# Designing a nanobody against a GK1464-like protein

Our target was a GK1464-like domain-containing protein from Priestia.

Target sequence: MEYVKRETAISELTHHMDDILNKYNLQGVSVYEEEGEGNHYYLGYTVKKDDHVFMLNRPYIKDKDGKLAVEKQEWTVQGNEGETNGYTSLEDAFQKIDEIIH

Starting nanobody, numbered sequentially along the chain: EVQLVESGGGVVQPGGSLRLSCAASGFTLSRYLSYWYRQAAGIERELIAAIDSGGKTSYVDSVKGRFTISRDNSENTMYLQMNSLRAEDTGLYYCATFVPIAPYLHRRYWGQGTLVTVSS

Computed backbone of the complex, before any changes:
């Protein structure tokens, strides 16, 4: 997998925010980032749907220059009631979100 | 400049109580979604409680009815009241808050952790 600058990875996620907002009927979307332990990094979205806020993130690996590559094509969903992982697409992750909300 | 500092951990007997504090600086705690996590030895850090900007709270099943998350906005501090403690509650307890750092960009900040030991 090719490493890109952090700003490039964030920009690519940002590019899809309007599509995600509209497709999933969200009231808000923003990019989410978090440094992990060692060279692990997490990027994704914070979303607001109805009265709920969720974080969706995907793991990256950081090289010595701070560039990021996707480590695994797998989304984690975190809400107020816990965290679940293993979602290979955003559509699957949003299906879980809809199950939590009803 | 953003900091979270946990305190109040200690050693208690099963059935005992502790109150953990999470003092925030560099941002207004009540504006954002905040959490308590815990980590037992050899296990991944797990979310246990959350409080959002509107004051809505939630808990994982293992702590419901025993733990209460709350916030004192005048002290910029979040709390975790832990009652009816069990051996499986032993671990390092962390607070975390989800803070915007730029337009449309958020980051989660962590405290250093405070150790809770429930010994028989």
């Amino acid at each position: 997998m090719e490493y890109v600058k952090r700003e490039t990875a964030i920009s690519e996620l940002t590019h899809h925010m309007d599509d995600i907002l509209n497709k999933y009927n969200l009231q808000g979307v923003s990019v989410y980032e978090e440094e992990g332990e060692g060279n692990h990094y997490y990027l994704g979205y914070t979303v607001k749907k109805d009265d709920h806020v969720f974080m969706l993130n995907r793991p990256y690996i950081k090289d010595k220059d701070g560039k990021l590559a996707v480590e695994k094509q797998e989304w984690t969903v975190q809400g107020n009631e816990g965290e679940t992982n293993g979602y290979t697409s955003l559509e699957d992750a949003f299906q879980k979100i809809d199950e939590i909300i009803h | 400049e953003v900091q979270l500092v946990e305190s109040g951990g200690g050693v208690v007997q099963p059935g005992g109580s502790l109150r953990l504090s999470c003092a925030a600086s560099g941002f207004t705690l009540s504006r954002y979604l905040s959490y308590w996590y815990r980590q037992a030895a050899g296990i991944e850090r797990e979310l246990i409680a959350a409080i959002d900007s509107g004051g809505k709270t939630s808990y994982v099943d293992s702590v419901k009815g025993r733990f209460t998350i709350s916030r004192d906005n005048s002290e910029n501090t979040m709390y975790l009241q832990m009652n009816s403690l069990r051996a499986e509650d032993t671990g390092l307890y962390y607070c975390a808050t989800f803070v915007p750092i730029a337009p449309y960009l958020h980051r989660r900040y962590w405290g250093q952790g405070t150790l809770v030991t429930v010994s028989s």

Every structure here was computed, and every binding outcome was a prediction rather than a measurement.

## The binder's CDR loops

Introduce L29->F + S53->T + S58->T into the nanobody, and what we got was a decline in predicted binding. Neither design could be placed reliably on the target, so no contacts explained these CDR1 and CDR2 mutations. The starting sequence remained the template, meaning the best design so far.

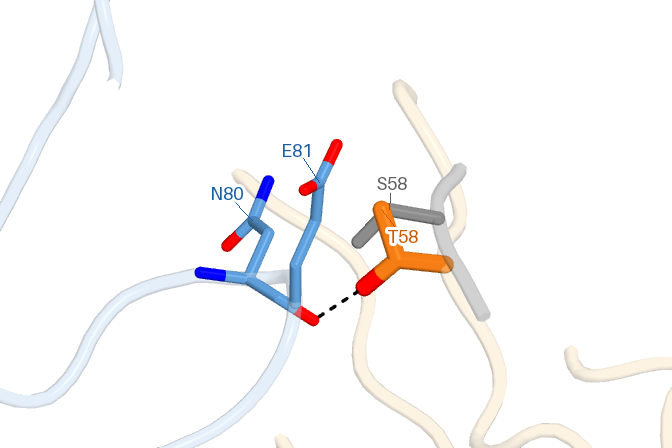
S58->T near target N80 and E81, with the old side chain gray, the new one orange and target residues blue. In every panel, a dashed line is a polar contact in that particular model; some don't hold up in repeat predictions, and the text doesn't count them.

For Y104->F + L105->V + R108->E in CDR3, the model expected binding to fall. Again there was no trustworthy pose, and we could not single out any one mutation.

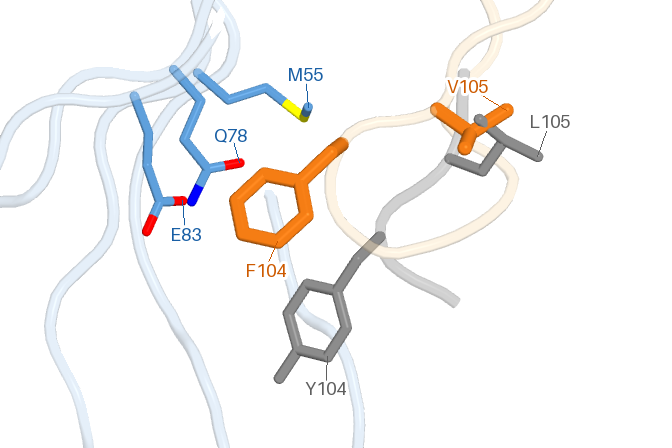
Y104->F + L105->V with target M55, Q78 and E83, the old binder laid onto the new pose.

Next we looked at S58->M in CDR2, and the predicted call was little change. The methionine rested against target N80 in a loop, but that brought no clear advantage, and the template stayed.

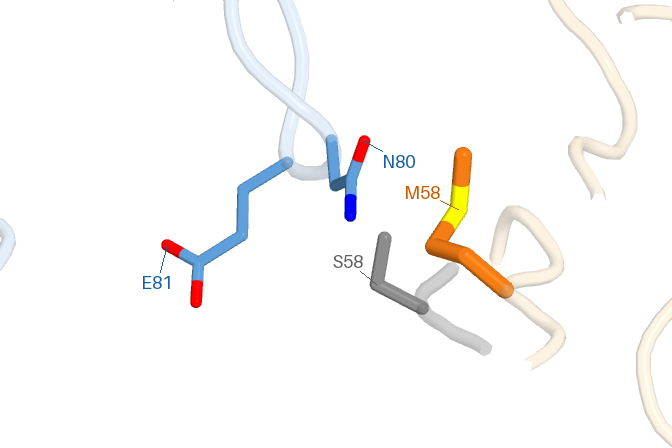
S58->M beside target N80 and E81.

With L105->D, we got weaker predicted binding. A hydrophobic CDR3 side chain had become a charged one, but without a dependable pose the structural reason remained unknown.

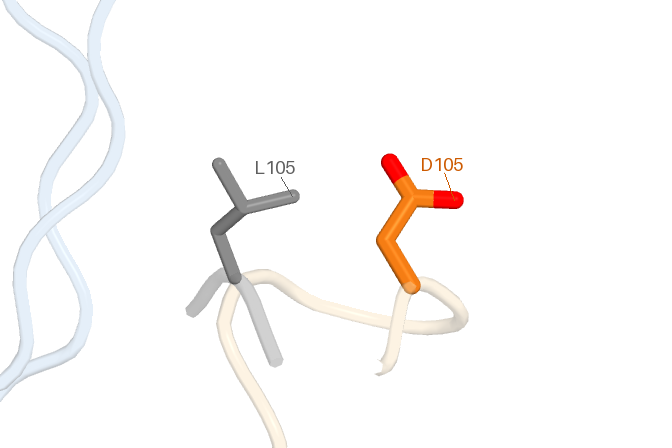
L105->D, the old binder laid onto the new pose, with no target residue close enough to draw.

## The ends of CDR3 and the flanks of CDR2

For F98->L, the model expected binding to rise. Where the template's placement had been uncertain, this variant set the leucine, at the start of CDR3, against Y32 on a target strand. Perhaps a smaller, still hydrophobic side chain let the surfaces fit together. This became the template.

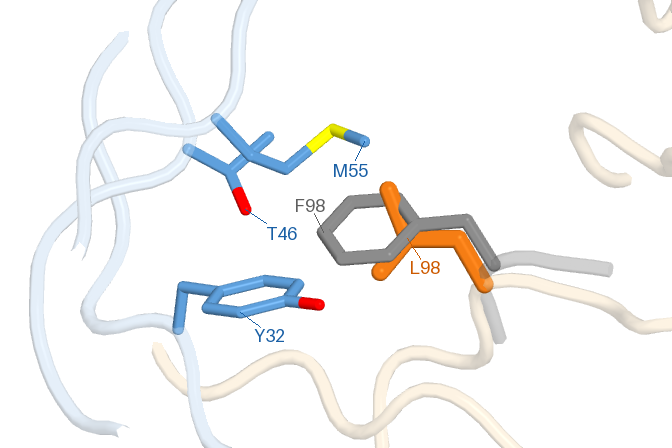
F98->L with target Y32, T46 and M55.

We then looked at S58->M on this new background, and the prediction was reduced binding. The serine had only grazed target N80, and with methionine the complex no longer had a reliable pose. A mutation tolerated earlier was now costly, possibly because this arrangement left less room, so serine stayed.

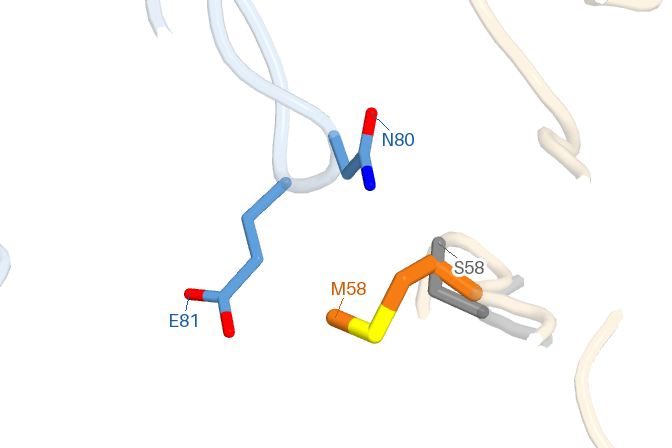
S58->M on the L98 template, near target N80 and E81.

Introduce R108->F, and what we got was a large improvement in predicted binding. The CDR3 arginine had made hydrogen bonds to target Y32 and Q78 and a salt bridge to E34. Phenylalanine gave those up and lay against target Y32, E34 and M55, keeping the backbone hydrogen bond to E33.

Binder L98 now reached target M55 too, suggesting that a shared hydrophobic cluster suited this strand surface better than polar bonds did. The gain came even though binder L47, L105 and H106 lost contact with target E81, E33 and T46, respectively, and binder R107 approached the like-charged target R6. We carried F108 forward.

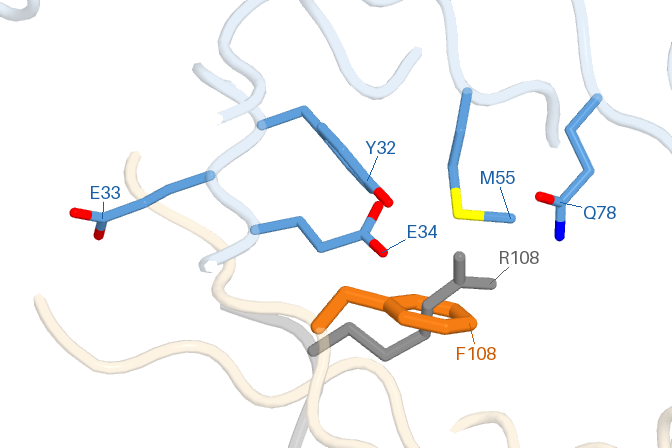
R108->F among target Y32, E33, E34, M55 and Q78.

For A50->N in CDR2, the model expected binding to hold. Alanine had made no lasting contact, whereas asparagine hydrogen-bonded to the backbone of target N80, and binder H106 regained target T46. The extra contacts were not enough to replace the template.

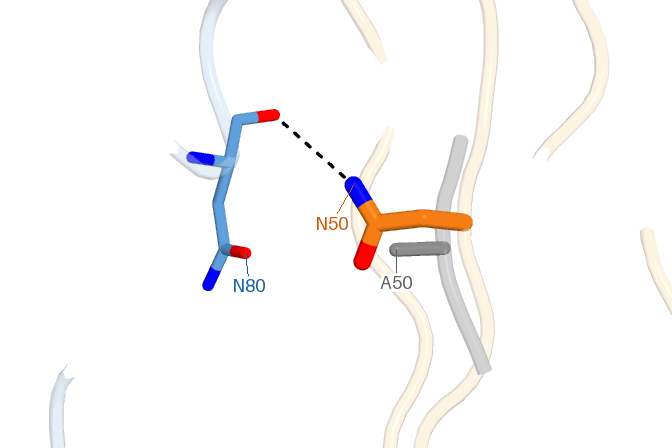
A50->N beside target N80.

## The target's strands and the binder's loops

We looked at H106->P in CDR3, and the predicted call was much weaker binding. Histidine had leaned on target S30 while its backbone hydrogen-bonded with target V31 and E33. With proline, no credible pose remained. Proline lacks an amide hydrogen and restricts the backbone, so it probably broke that strand-like pairing.

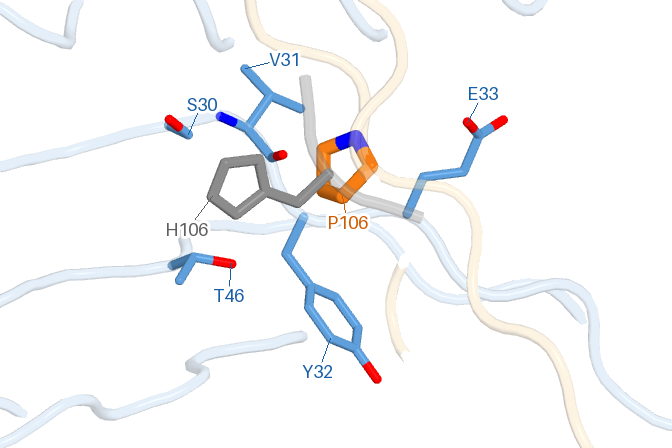
H106->P laid onto the earlier design's pose, with target S30, V31, Y32, E33 and T46.

With L33->D + Y35->D + F108->L, we got a steep decline in predicted binding. In CDR1, L33 had touched target V53 and Y35 had touched target M55, and neither aspartate held a contact. L108 kept target Y32, E34 and the backbone bond to E33 but lost M55, while binder L105 picked up E33. Uncovering hydrophobic surface and bringing negative charge toward an acidic target were plausible causes, though we could not separate the mutations.

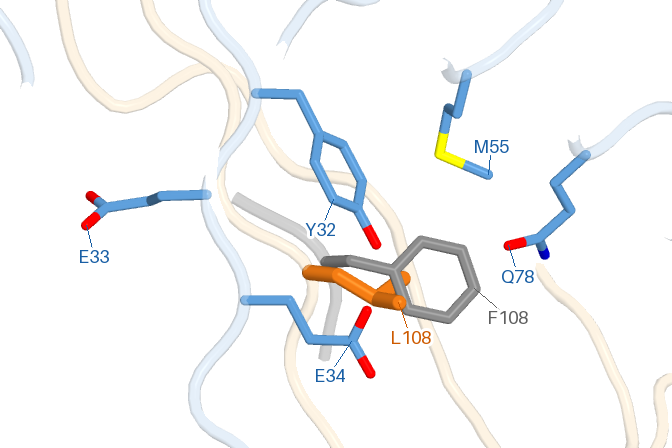
F108->L among target Y32, E33, E34, M55 and Q78.

For S53->T, the model expected binding to stay level. Neither side chain at this CDR2 position engaged the target steadily. Elsewhere, binder H106 gained contact with target T46, and binder R107 slipped off target E33. The template stayed.

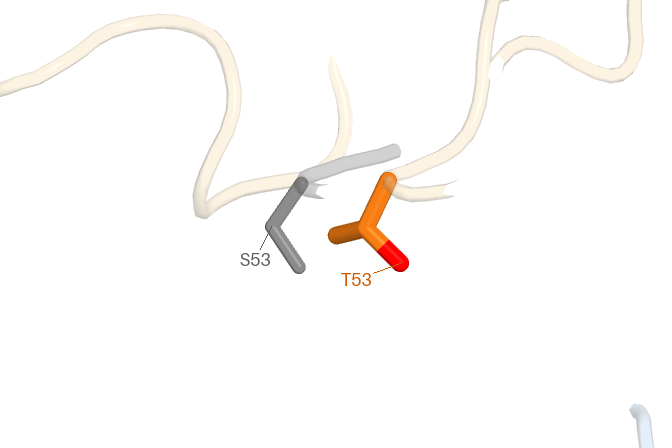
S53->T, with no target residue near enough to draw.

Then came H106->E, and the predicted call was no real shift. Glutamate preserved the contact with target S30 and the backbone bonds to V31 and E33, adding packing and a hydrogen bond to T46. Set beside the proline variant, this suggested that the backbone mattered more here than the side chain. We kept histidine.

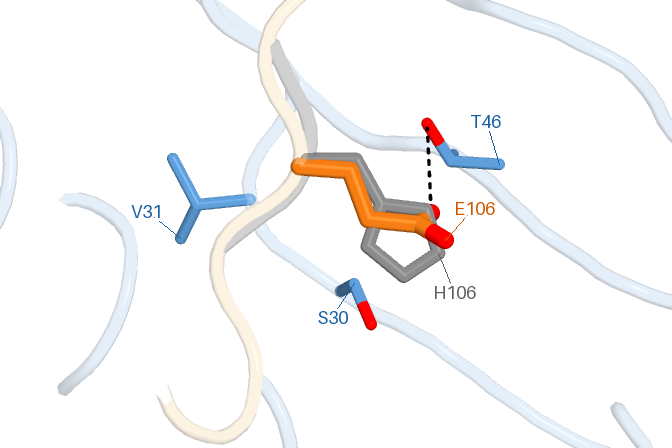
H106->E with target S30, V31 and T46.

## The target's N80 loop and the surface facing CDR3

Introduce R31->H + A50->N + P100->T, and what we got was stronger predicted binding. Binder positions 31, in CDR1, and 100, in CDR3, had no persistent target contact before or after. N50 again bonded to the backbone of target N80. Binder H106 gained packing and a hydrogen bond with target T46, and binder R107 formed a salt bridge with target E33.

Since A50->N alone had been neutral, the other mutations may have helped indirectly, perhaps by adjusting loop shape. All three went into the template.

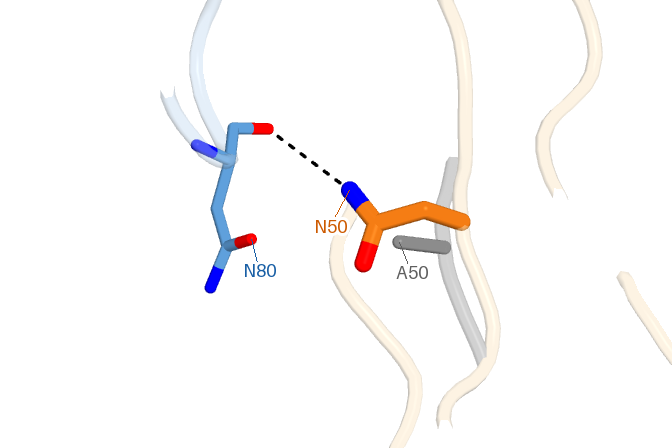
A50->N in the combined variant, beside target N80.

For H31->R + N50->A + F108->R, the model expected binding to fall sharply. Position 31 still made no steady contact, and alanine merely brushed target N80, losing the hydrogen bond. R108 recovered its polar bonds to target Y32, Q78 and E34, kept its backbone bond, and still touched Y32 and M55. Binder R107, however, lost its salt bridge to target E33. The result fitted the earlier preference for phenylalanine without isolating it.

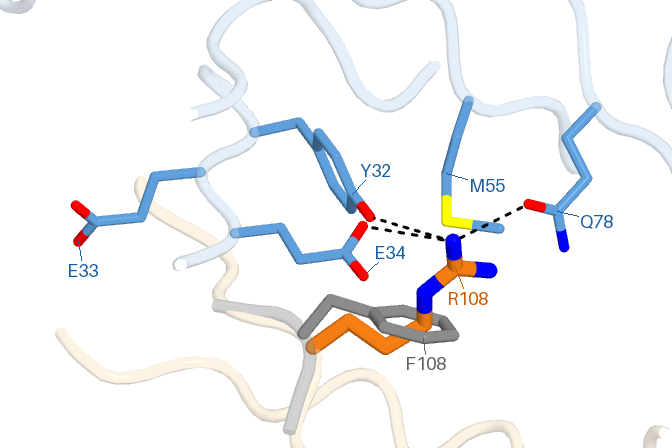
F108->R among target Y32, E33, E34, M55 and Q78.

We looked at Y104->S, and predicted binding was about the same. Like tyrosine, serine touched M17 on a target helix and made a backbone hydrogen bond with target V31. The ring at this CDR3 position therefore seemed dispensable, although the template retained it.

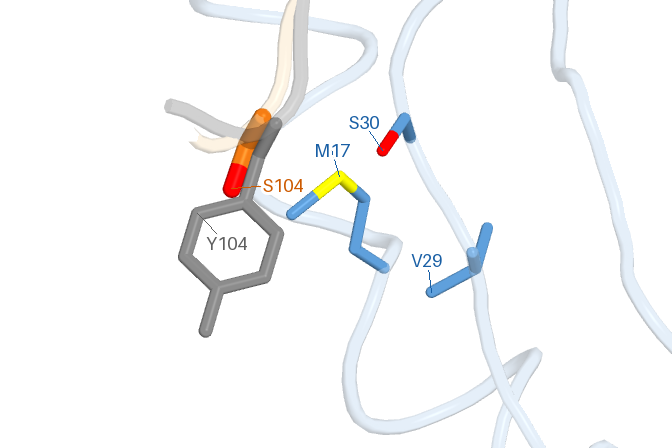
Y104->S with target M17, V29 and S30.

With L33->P + S53->T + F108->R, we got a large drop in predicted binding. Proline lost the leucine's contact with target V53, and position 53 stayed unengaged. R108 hydrogen-bonded to target Y32 and Q78 and kept the contacts with Y32, E34 and the E33 backbone, but it left M55. Reduced hydrophobic coverage or a distorted CDR1 could each have contributed, and the variant was set aside.

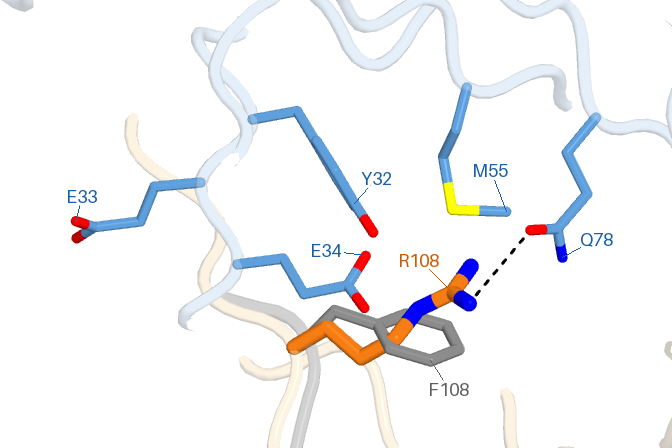
F108->R in this combination, with target Y32, E33, E34, M55 and Q78.

## The whole interface

The best design carried R31->H + A50->N + F98->L + P100->T + R108->F. It had a confidently modelled interface and was predicted to bind far better than the start.

Final sequence: EVQLVESGGGVVQPGGSLRLSCAASGFTLSHYLSYWYRQAAGIERELIANIDSGGKTSYVDSVKGRFTISRDNSENTMYLQMNSLRAEDTGLYYCATLVTIAPYLHRFYWGQGTLVTVSS

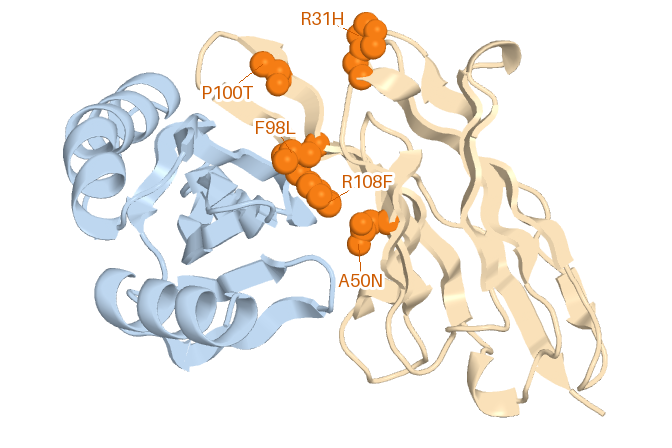
The final complex, target pale blue and binder pale orange, with side chains that differ from the start as orange spheres.

So what did this target want from a binder? Most clearly, the predictions favored hydrophobic side chains over target Y32 and M55: leucine at binder position 98 and phenylalanine at 108, each supported by a single mutation. Binder L33 and Y35 extended that coverage across target V53 and M55, though they were only changed in combinations.

The predictions also favored a CDR3 backbone able to pair with target V31 and E33 through positions 104, 106 and 108. Side chains were more negotiable at 104 and 106, which tolerated serine and glutamate, respectively. Between them, L105 lay against target I10, V31 and E33.

Around that core, the favored model placed binder N50 and a small S58 against target N80, and paired the positive R107 with target E33 and E35. The framework, never mutated, added a salt bridge from R45 to target E37 and hydrogen bonds from Y37 to target Q78 and from W110 to target E34.

What the predictions argued against was proline at 106, arginine at 108, aspartate at 105, methionine at 58 once L98 was present, and combinations that put charge or proline into the hydrophobic CDR1 contacts.